# Fitting a nanobody to a helical surface of GemA

The site considered here on the bacterial regulatory protein GemA mixes nonpolar side chains with charged groups and backbone atoms, spread over helices and loops. Covering a nonpolar group shelters it from water, but covering a polar one is costly unless it gains a partner. A nanobody must balance these demands while matching the shape of the surface.

Target sequence: MDPKINRKLHALASGIAPGEAHEFLKETARERFGAEYRTLSMQQCSELSRHLREVKERLRTGIYQALHGAEGSPISEQQISQAKQYQKLLGWSDHYLWKMINDRYGETSLEAMPKWKAVRLVAYLQKRWHTKHKRTNQESTVS

Starting nanobody: DVQLVESGGGLVQPGGSLRLSCAASESISRINVLAWYRQGPGEQRELVAVIFSDGTALYADSVKGRFTISRDNAKNMVYLLMSNLRPEDTAVYYCNRFNYNPWGQGTQVTVSS

Predicted complex (target, then binder):
């Protein structure tokens, strides 16, 4: 395994299981790929990196939900509008947005989302759109 | 396998301060999220504060600005500094790993005039 990739994966795992990052990586590699961690392909390492980020986000979301409860202030119309605007700009179907909301935030719909999760969602969508558009020569003046 | 024992509870007047301690039987350096919970009379146990291994802390809205969670990995201790206490803070306080089933006996905090 490339030493740079190994260091990156350990840094991500340390944010989940500090002091036990290596064992966590070994267990995760066996569970997800049926493989020894050191033998993971470049594609498997990329998927592992994405999975570790999702695990960190679900932990953080779960803590916020426990601190604020399910009855936090509901998502505002402005937040719904912002999320729908970015969905359109990203070219995402309603099904894809729903699946991402369910998988990443544990909510059944955009409208069921508490405000504190919606803040995180809008920030995430904005970052995804901004990253996608950094690769164009010029942002559109029409949008 | 890590046992967490709460202490430092007591009777305190409204507006007063109290520091709760949580002693771990083993090293806490490998535990990412440590937490304080509380359970008031006739209520469900609720999460009050968490502290991550990197020192990041998060708080319930009801205690934000009044409570401070900290951890000392070298001493295997977690602390909850409570200030400007209110009668609504009366509860048994528990220290635990986040989302971990075994609970200690807790420490009673009573805020009464």
């Amino acid at each position: 395994m490339d030493p740079k990739i190994n260091r990156k994966l350990h840094a991500l795992a340390s944010g989940i299981a500090p002091g036990e990052a290596h064992e966590f990586l070994k267990e995760t590699a066996r569970e997800r790929f049926g493989a020894e961690y050191r033998t993971l392909s470049m594609q498997q390492c990329s998927e592992l990196s994405r999975h570790l980020r999702e695990v960190k986000e679900r932990l953080r979301t779960g803590i916020y939900q426990a601190l604020h409860g399910a009855e936090g202030s509901p998502i505002s119309e402005q937040q719904i509008s912002q999320a729908k605007q970015y969905q359109k700009l990203l070219g995402w179907s309603d099904h894809y947005l729903w699946k991402m909301i369910n998988d990443r935030y544990g909510e059944t719909s955009l409208e069921a989302m508490p405000k504190w999760k919606a803040v995180r969602l809008v920030a995430y969508l904005q970052k995804r759109w901004h990253t996608k558009h950094k690769r164009t020569n010029q942002e559109s003046t029409v949008s | 396998d890590v046992q967490l024992v709460e202490s430092g509870g007591g009777l305190v007047q409204p507006g007063g301060s109290l520091r709760l301690s949580c002693a771990a039987s083993e090293s806490i350096s490998r535990i990412n999220v440590l937490a304080w919970y509380r359970q008031g009379p006739g209520e469900q146990r609720e999460l009050v504060a968490v502290i991550f291994s990197d020192g990041t802390a998060l708080y319930a809205d009801s205690v934000k600005g009044r409570f401070t969670i900290s951890r000392d990995n070298a001493k295997n201790m977690v602390y909850l500094l409570m200030s400007n206490l209110r009668p609504e803070d009366t509860a048994v306080y528990y220290c635990n790993r986040f989302n971990y089933n075994p609970w200690g006996q807790g420490t009673q905090v009573t805020v009464s005039s």

All structures and effects on binding are computed estimates, untested by experiment. Residues are numbered sequentially along each chain, without an antibody numbering scheme. Each round alters the binder's CDR loops and is compared with the parent sequence, the best design so far. The starting nanobody has no reliably modeled position on GemA.

## Round 1: V33A+L58F

V33A+L58F has a negative predicted effect. It shortens a CDR1 side chain and makes a CDR2 side chain aromatic. Neither parent nor variant is placed reliably, so no contact explains the result, and the starting sequence stays.

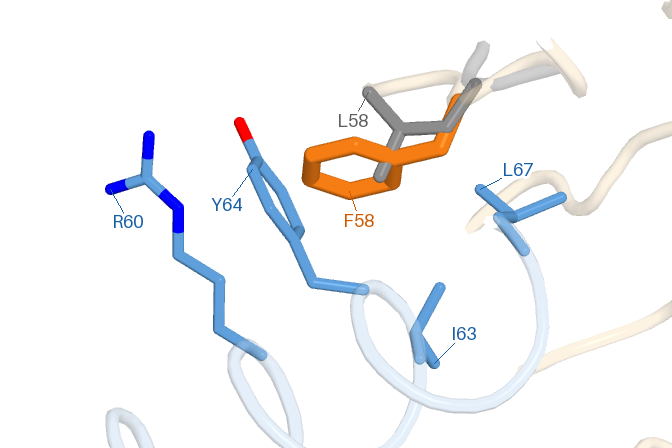
L58F near target R60, I63, Y64 and L67, with the old side chain gray, the new one orange and target residues blue. In every panel, a dashed line is a polar contact in that particular model; the discussion ignores those that don't recur across predictions.

## Round 2: R30I+V50I+Y59N

For R30I+V50I+Y59N, the predicted effect is negative. CDR1 loses a positive charge, while CDR2 gains a little bulk at one position and trades a ring for an amide at another. Placement remains uncertain, and the changes are dropped.

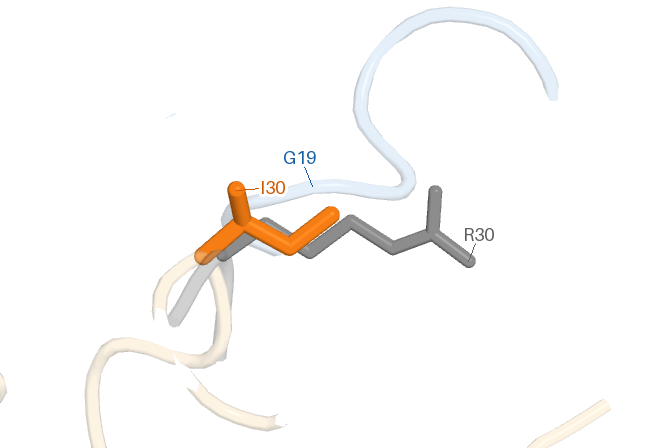
R30I beside target G19.

## Round 3: L58K+F98V

L58K+F98V gives a negative predicted effect and is not kept. Adding a charge to CDR2 and removing a ring from CDR3 reduces the nonpolar surface on offer, but there is no dependable interface to confirm that as the cause.

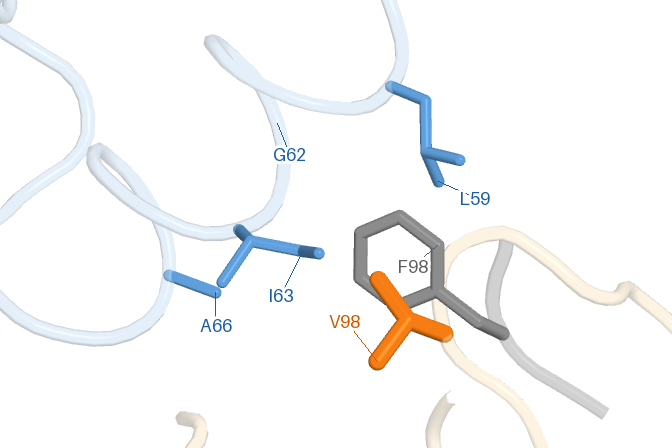
F98V with target L59, G62, I63 and A66.

## Round 4: N32W

The predicted effect of N32W is roughly neutral. A large indole replaces a small amide in CDR1 without giving the binder a definite orientation. Bulk alone appears insufficient here, and the parent sequence stands.

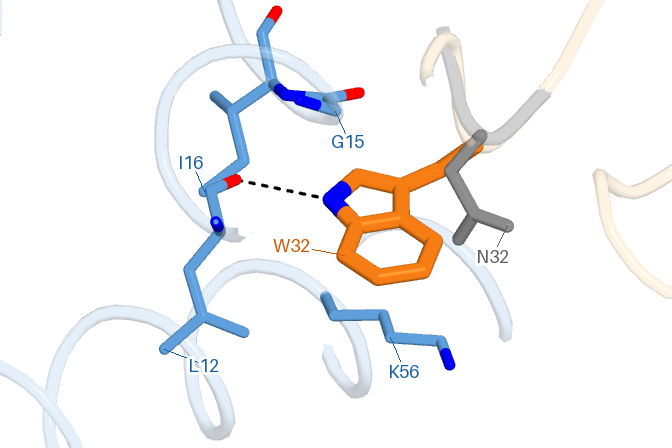
N32W with target L12, G15, I16 and K56.

## Round 5: V50F+F52I

With V50F+F52I, the predicted effect is negative. The pair effectively moves an aromatic ring within CDR2, from position 52 to 50. The complex stays too uncertain to interpret, and both changes are discarded.

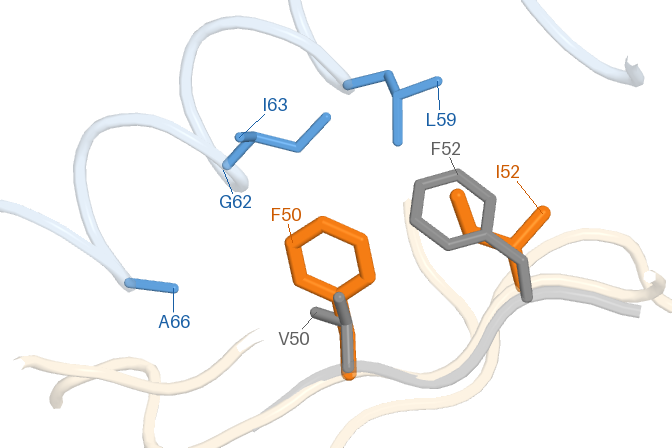
V50F+F52I with target L59, G62, I63 and A66.

## Round 6: N32S+V50F+F52N

N32S+V50F+F52N is negative in its predicted effect. The same ring move now leaves a polar amide at binder position 52, alongside a shorter side chain at 32. No trustworthy contacts emerge, and nothing carries forward.

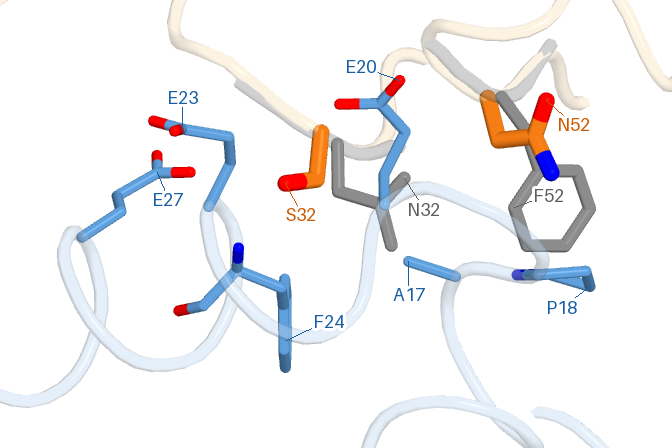
N32S+F52N with target A17, P18, E20, E23, F24 and E27.

## Round 7: V33L+S53R+F98S

The predicted effect of V33L+S53R+F98S is negative. CDR1 gains bulk, CDR2 gains a charge, and CDR3 swaps its ring for a small polar group. With the binding geometry unresolved, the cause is unknown, and the parent sequence is retained.

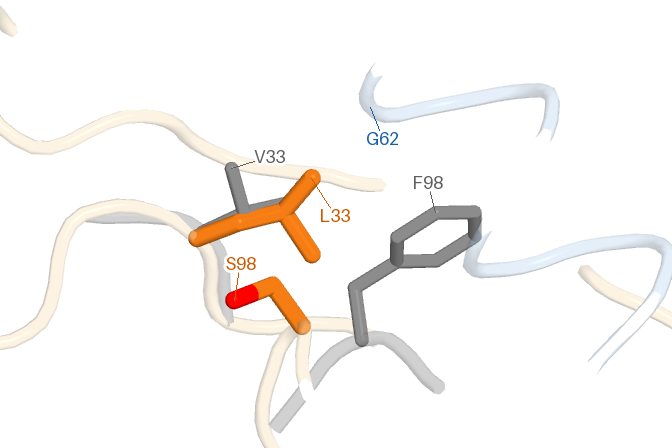
V33L+F98S near target G62.

## Round 8: N32M+L58W+F98T

N32M+L58W+F98T yields a negative predicted effect. Larger hydrophobic side chains in CDR1 and CDR2, combined with a smaller polar one in CDR3, do not settle the binder on the target. The variant is set aside.

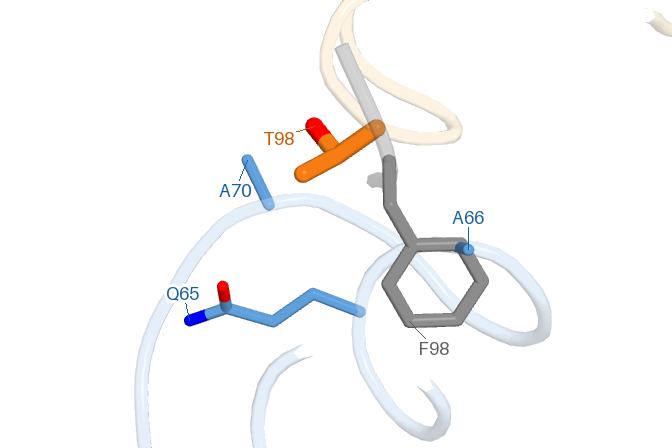
F98T with target Q65, A66 and A70.

## Round 9: S53Q+Y59L+F98H

For S53Q+Y59L+F98H, the predicted effect is about neutral. CDR2 gains an amide and loses a phenol, while histidine keeps a flat ring in CDR3. The model still offers no firm contacts, and the starting sequence remains the parent.

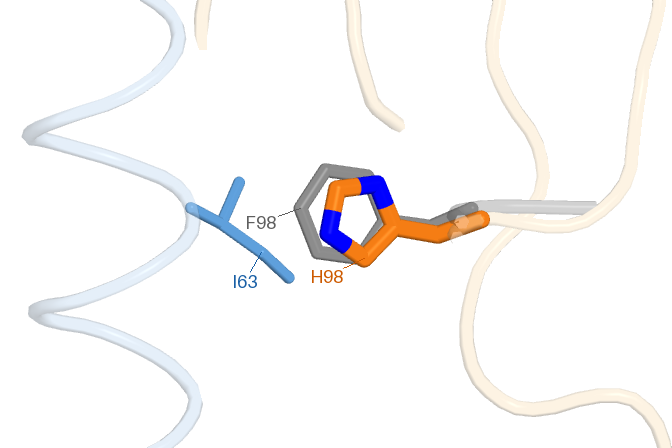
F98H beside target I63.

## Round 10: R30V+N32R

R30V+N32R has a strongly positive predicted effect, and both changes enter the parent sequence. The binder now adopts a well-defined position. In CDR1, R32 hydrogen-bonds to the backbone of target I16 and lies against target P18 and L59. Binder V30 only grazes target P18 and G19.

Arginine plausibly suits this spot because its hydrocarbon stem can cover nonpolar groups while its tip donates a hydrogen bond. However, this round cannot separate the gain of R32 from the replacement of R30.

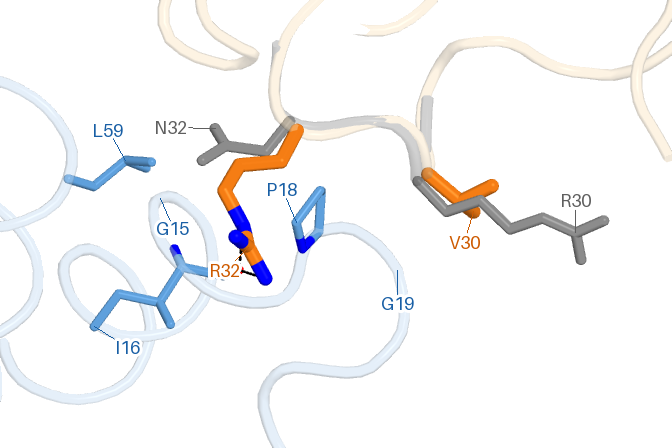
R30V+N32R with target G15, I16, P18, G19 and L59.

## Round 11: L58F

The predicted effect of L58F is positive, and the change is kept. Binder L58 in CDR2 already rests against target I63, Y64, L67 and A112. Phenylalanine preserves those contacts and also reaches target P74, so its broader ring probably covers this nonpolar patch more fully.

Round 1 includes the same change, but with V33A and a different parent. A combination's outcome need not describe each of its parts.

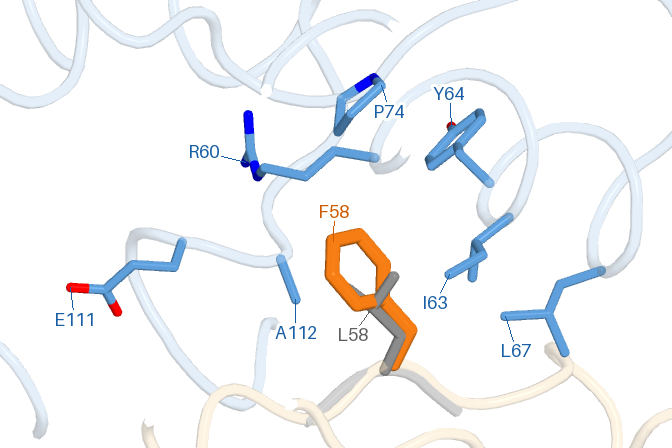
L58F among target I63, Y64, L67, P74 and A112.

## Round 12: D54L+Y59M

With D54L+Y59M, the predicted effect is strongly negative, and neither change is kept. In CDR2, D54 brushes target K56, whereas L54 brushes target G15. Binder M59 retains the backbone hydrogen bond that Y59 makes to target H68, but neighboring binder F58 loses target P74.

The tyrosine may help position this stretch of CDR2, although the change at 54 could also contribute.

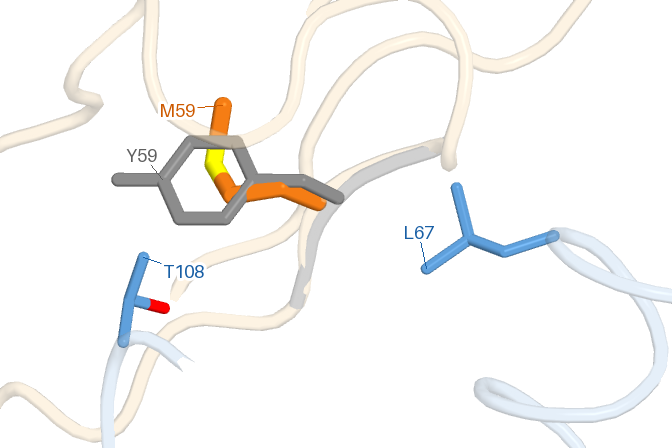
Y59M with target L67 and T108.

## Round 13: R32N

R32N produces a strongly negative predicted effect. In the parent, binder R32 bonds to the backbone of target I16 and presses against target I16, P18 and L59. With asparagine, the complex can no longer be modeled reliably.

This parent appears to depend on arginine, perhaps for its reach to target L59. Binder V30 and F58 are not enough to hold the arrangement, and R32 stays.

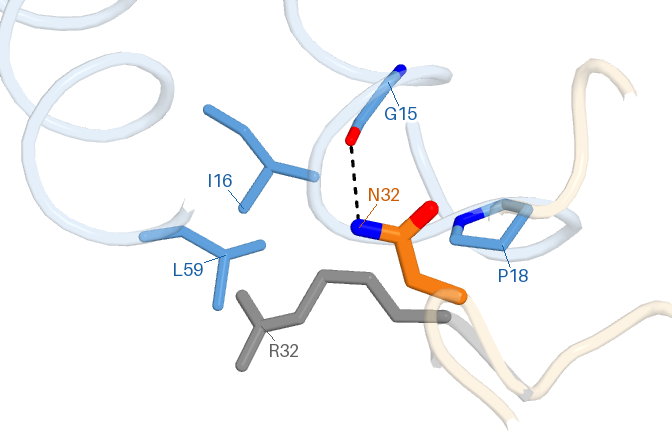
R32N with target G15, I16, P18 and L59.

## Round 14: F52M+Y59E

The predicted effect of F52M+Y59E is strongly negative, leaving the parent unchanged. Binder F52 lies against target L59, R60 and I63, and the backbone of binder Y59 bonds to target H68. The variant has no dependable placement.

Flexible methionine may cover the helix less well than a ring, and glutamate may be unwelcome near acidic target residues. Neither explanation is tested separately.

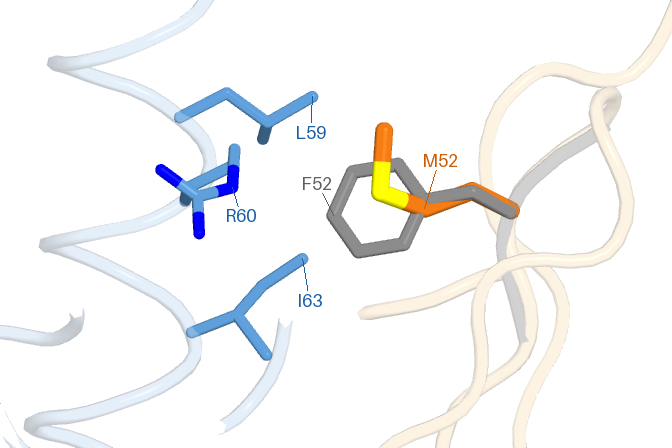
F52M with target L59, R60 and I63.

## Round 15: R32N+D54M+F98Y

R32N+D54M+F98Y has a positive predicted effect, and all three changes carry forward. Binder N32 keeps arginine's packing against target I16 and P18, but bonds to the backbone of target G15 instead of I16 and no longer reaches target L59. In CDR3, F98 covers target I63 and A66, whereas Y98 covers target L59 and I63. Binder M54 makes no consistent contact, giving up D54's slight touch on target K56.

Tyrosine may take over the job of covering target L59, which would explain why asparagine is acceptable here but not in round 13. An indirect contribution from D54M remains possible.

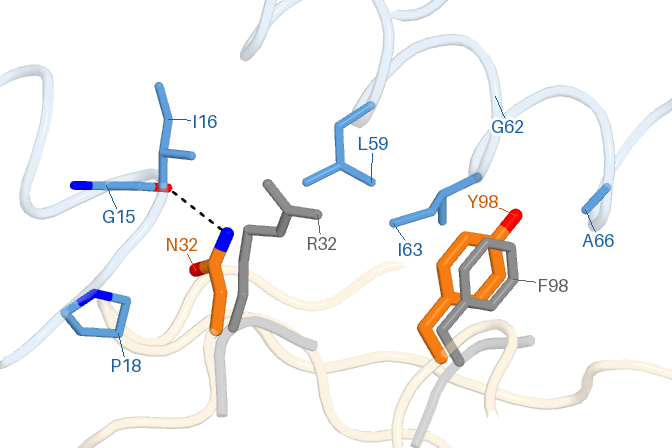
R32N+F98Y with target G15, I16, P18, L59, I63 and A66.

## Round 16: Y98M

For Y98M, the predicted effect is strongly negative. The binder gives up the ring that rests on target L59 and I63, and its position becomes uncertain. Methionine is hydrophobic too, so tyrosine's flat shape, and possibly its hydroxyl, seems to matter. Y98 is retained.

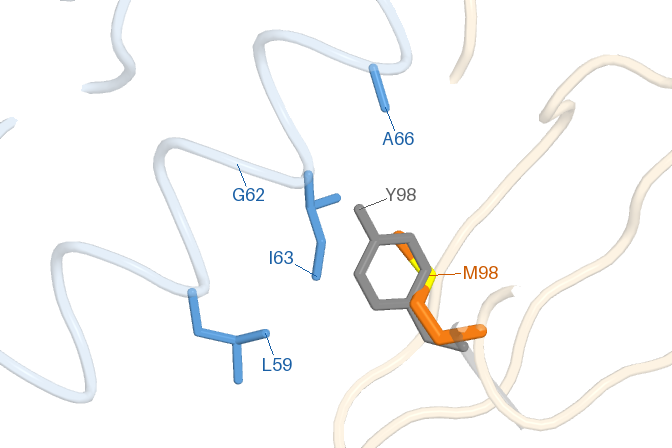
Y98M with target L59, G62, I63 and A66.

## Round 17: I31L+N32V+Y59W

I31L+N32V+Y59W gives a strongly negative predicted effect and is discarded. Binder position 31 skims target P18 with either side chain. Binder V32 still contacts target I16 and P18 but cannot make asparagine's hydrogen bond to target G15. Binder W59 keeps the backbone bond to target H68 while losing tyrosine's contact with target T108.

Elsewhere, binder F58 gains target R60 and binder Y98 loses target L59. The missing hydrogen bond and altered packing may both contribute.

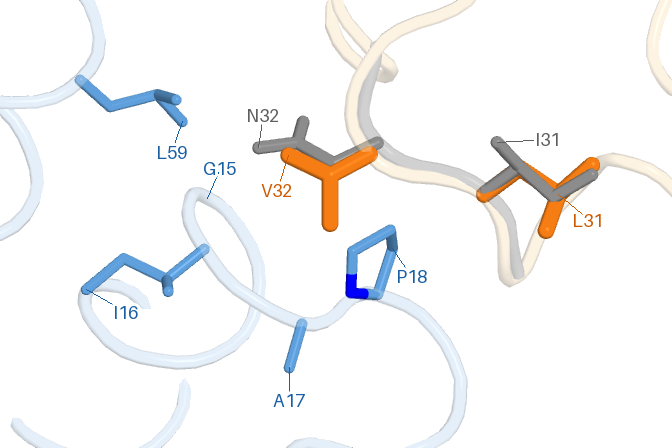
I31L+N32V with target G15, I16, A17, P18 and L59.

## Round 18: V30R+N32S+F58E

The predicted effect of V30R+N32S+F58E is strongly negative, so the parent sequence stands. The binder shifts, and its R30 grazes target S14, whereas V30 grazes target P18 and G19. Binder S32 rests on target G15 without asparagine's hydrogen bond or its contacts with target I16 and P18.

Of F58's target partners, E58 keeps only Y64. It gains contact with target W116 and a salt bridge to target K117, but sits near negatively charged target E107. Binder K64 likewise approaches a like charge, target R120. Binder F52, S53 and T56 lose target L59, P18 and E111, respectively. The new salt bridge apparently cannot offset the repulsion and lost packing.

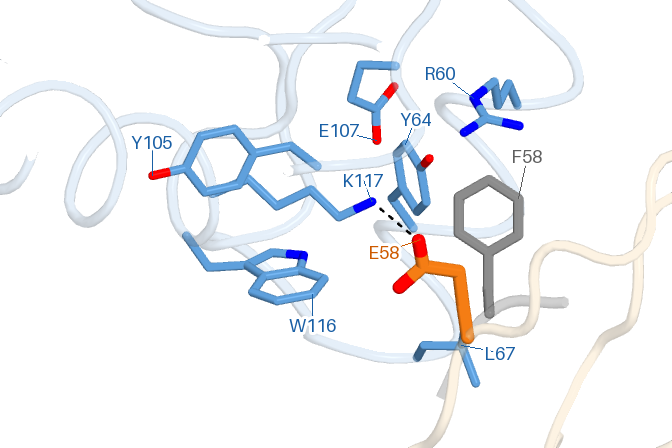
F58E with target Y64, L67, E107, W116 and K117.

## What GemA wants from a binder

The best design comes from round 15. It differs from the start by R30V+D54M+L58F+F98Y, with position 32 back at asparagine. The overall predicted effect is strongly positive, and the interface is modeled with confidence.

Final sequence: DVQLVESGGGLVQPGGSLRLSCAASESISVINVLAWYRQGPGEQRELVAVIFSMGTAFYADSVKGRFTISRDNAKNMVYLLMSNLRPEDTAVYYCNRYNYNPWGQGTQVTVSS

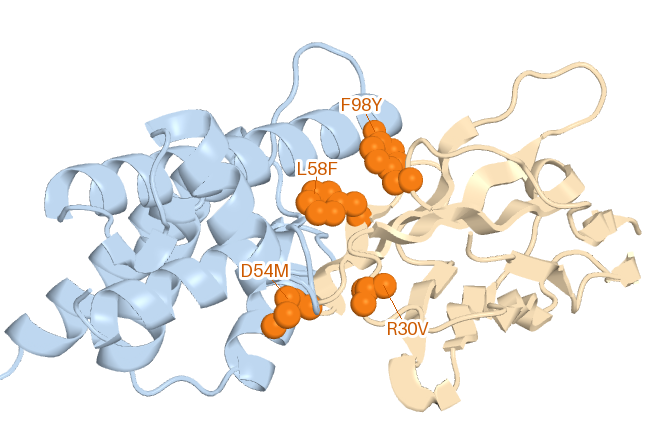
The final complex, with GemA pale blue, the nanobody pale orange and side chains that differ from the start as orange spheres.

The predictions favor aromatic rings over the target's nonpolar helical face. Binder F52 and Y98 share target L59 and I63, while binder F58 covers target I63, Y64, L67, P74 and A112. Single changes support F58 and Y98, whereas F52 is only varied in combinations. Smaller nonpolar side chains fill in around them, with binder V33 and V50 against target I63 and framework L47 against target L67.

Near target G15, I16 and P18, the models favor a side chain at binder position 32 that both packs and donates a hydrogen bond to the target backbone. Arginine serves, as does asparagine when accompanied by M54 and Y98. They also favor keeping binder Y59, which touches target T108 and bonds through its backbone to target H68. The binder's framework adds polar partners, with D61 hydrogen-bonding to target H68 and K64 forming a salt bridge with target E107.

The predictions argue against replacing the central rings with flexible or charged side chains, bringing like charges together, or shortening binder residue 32 without making up its contact with target L59.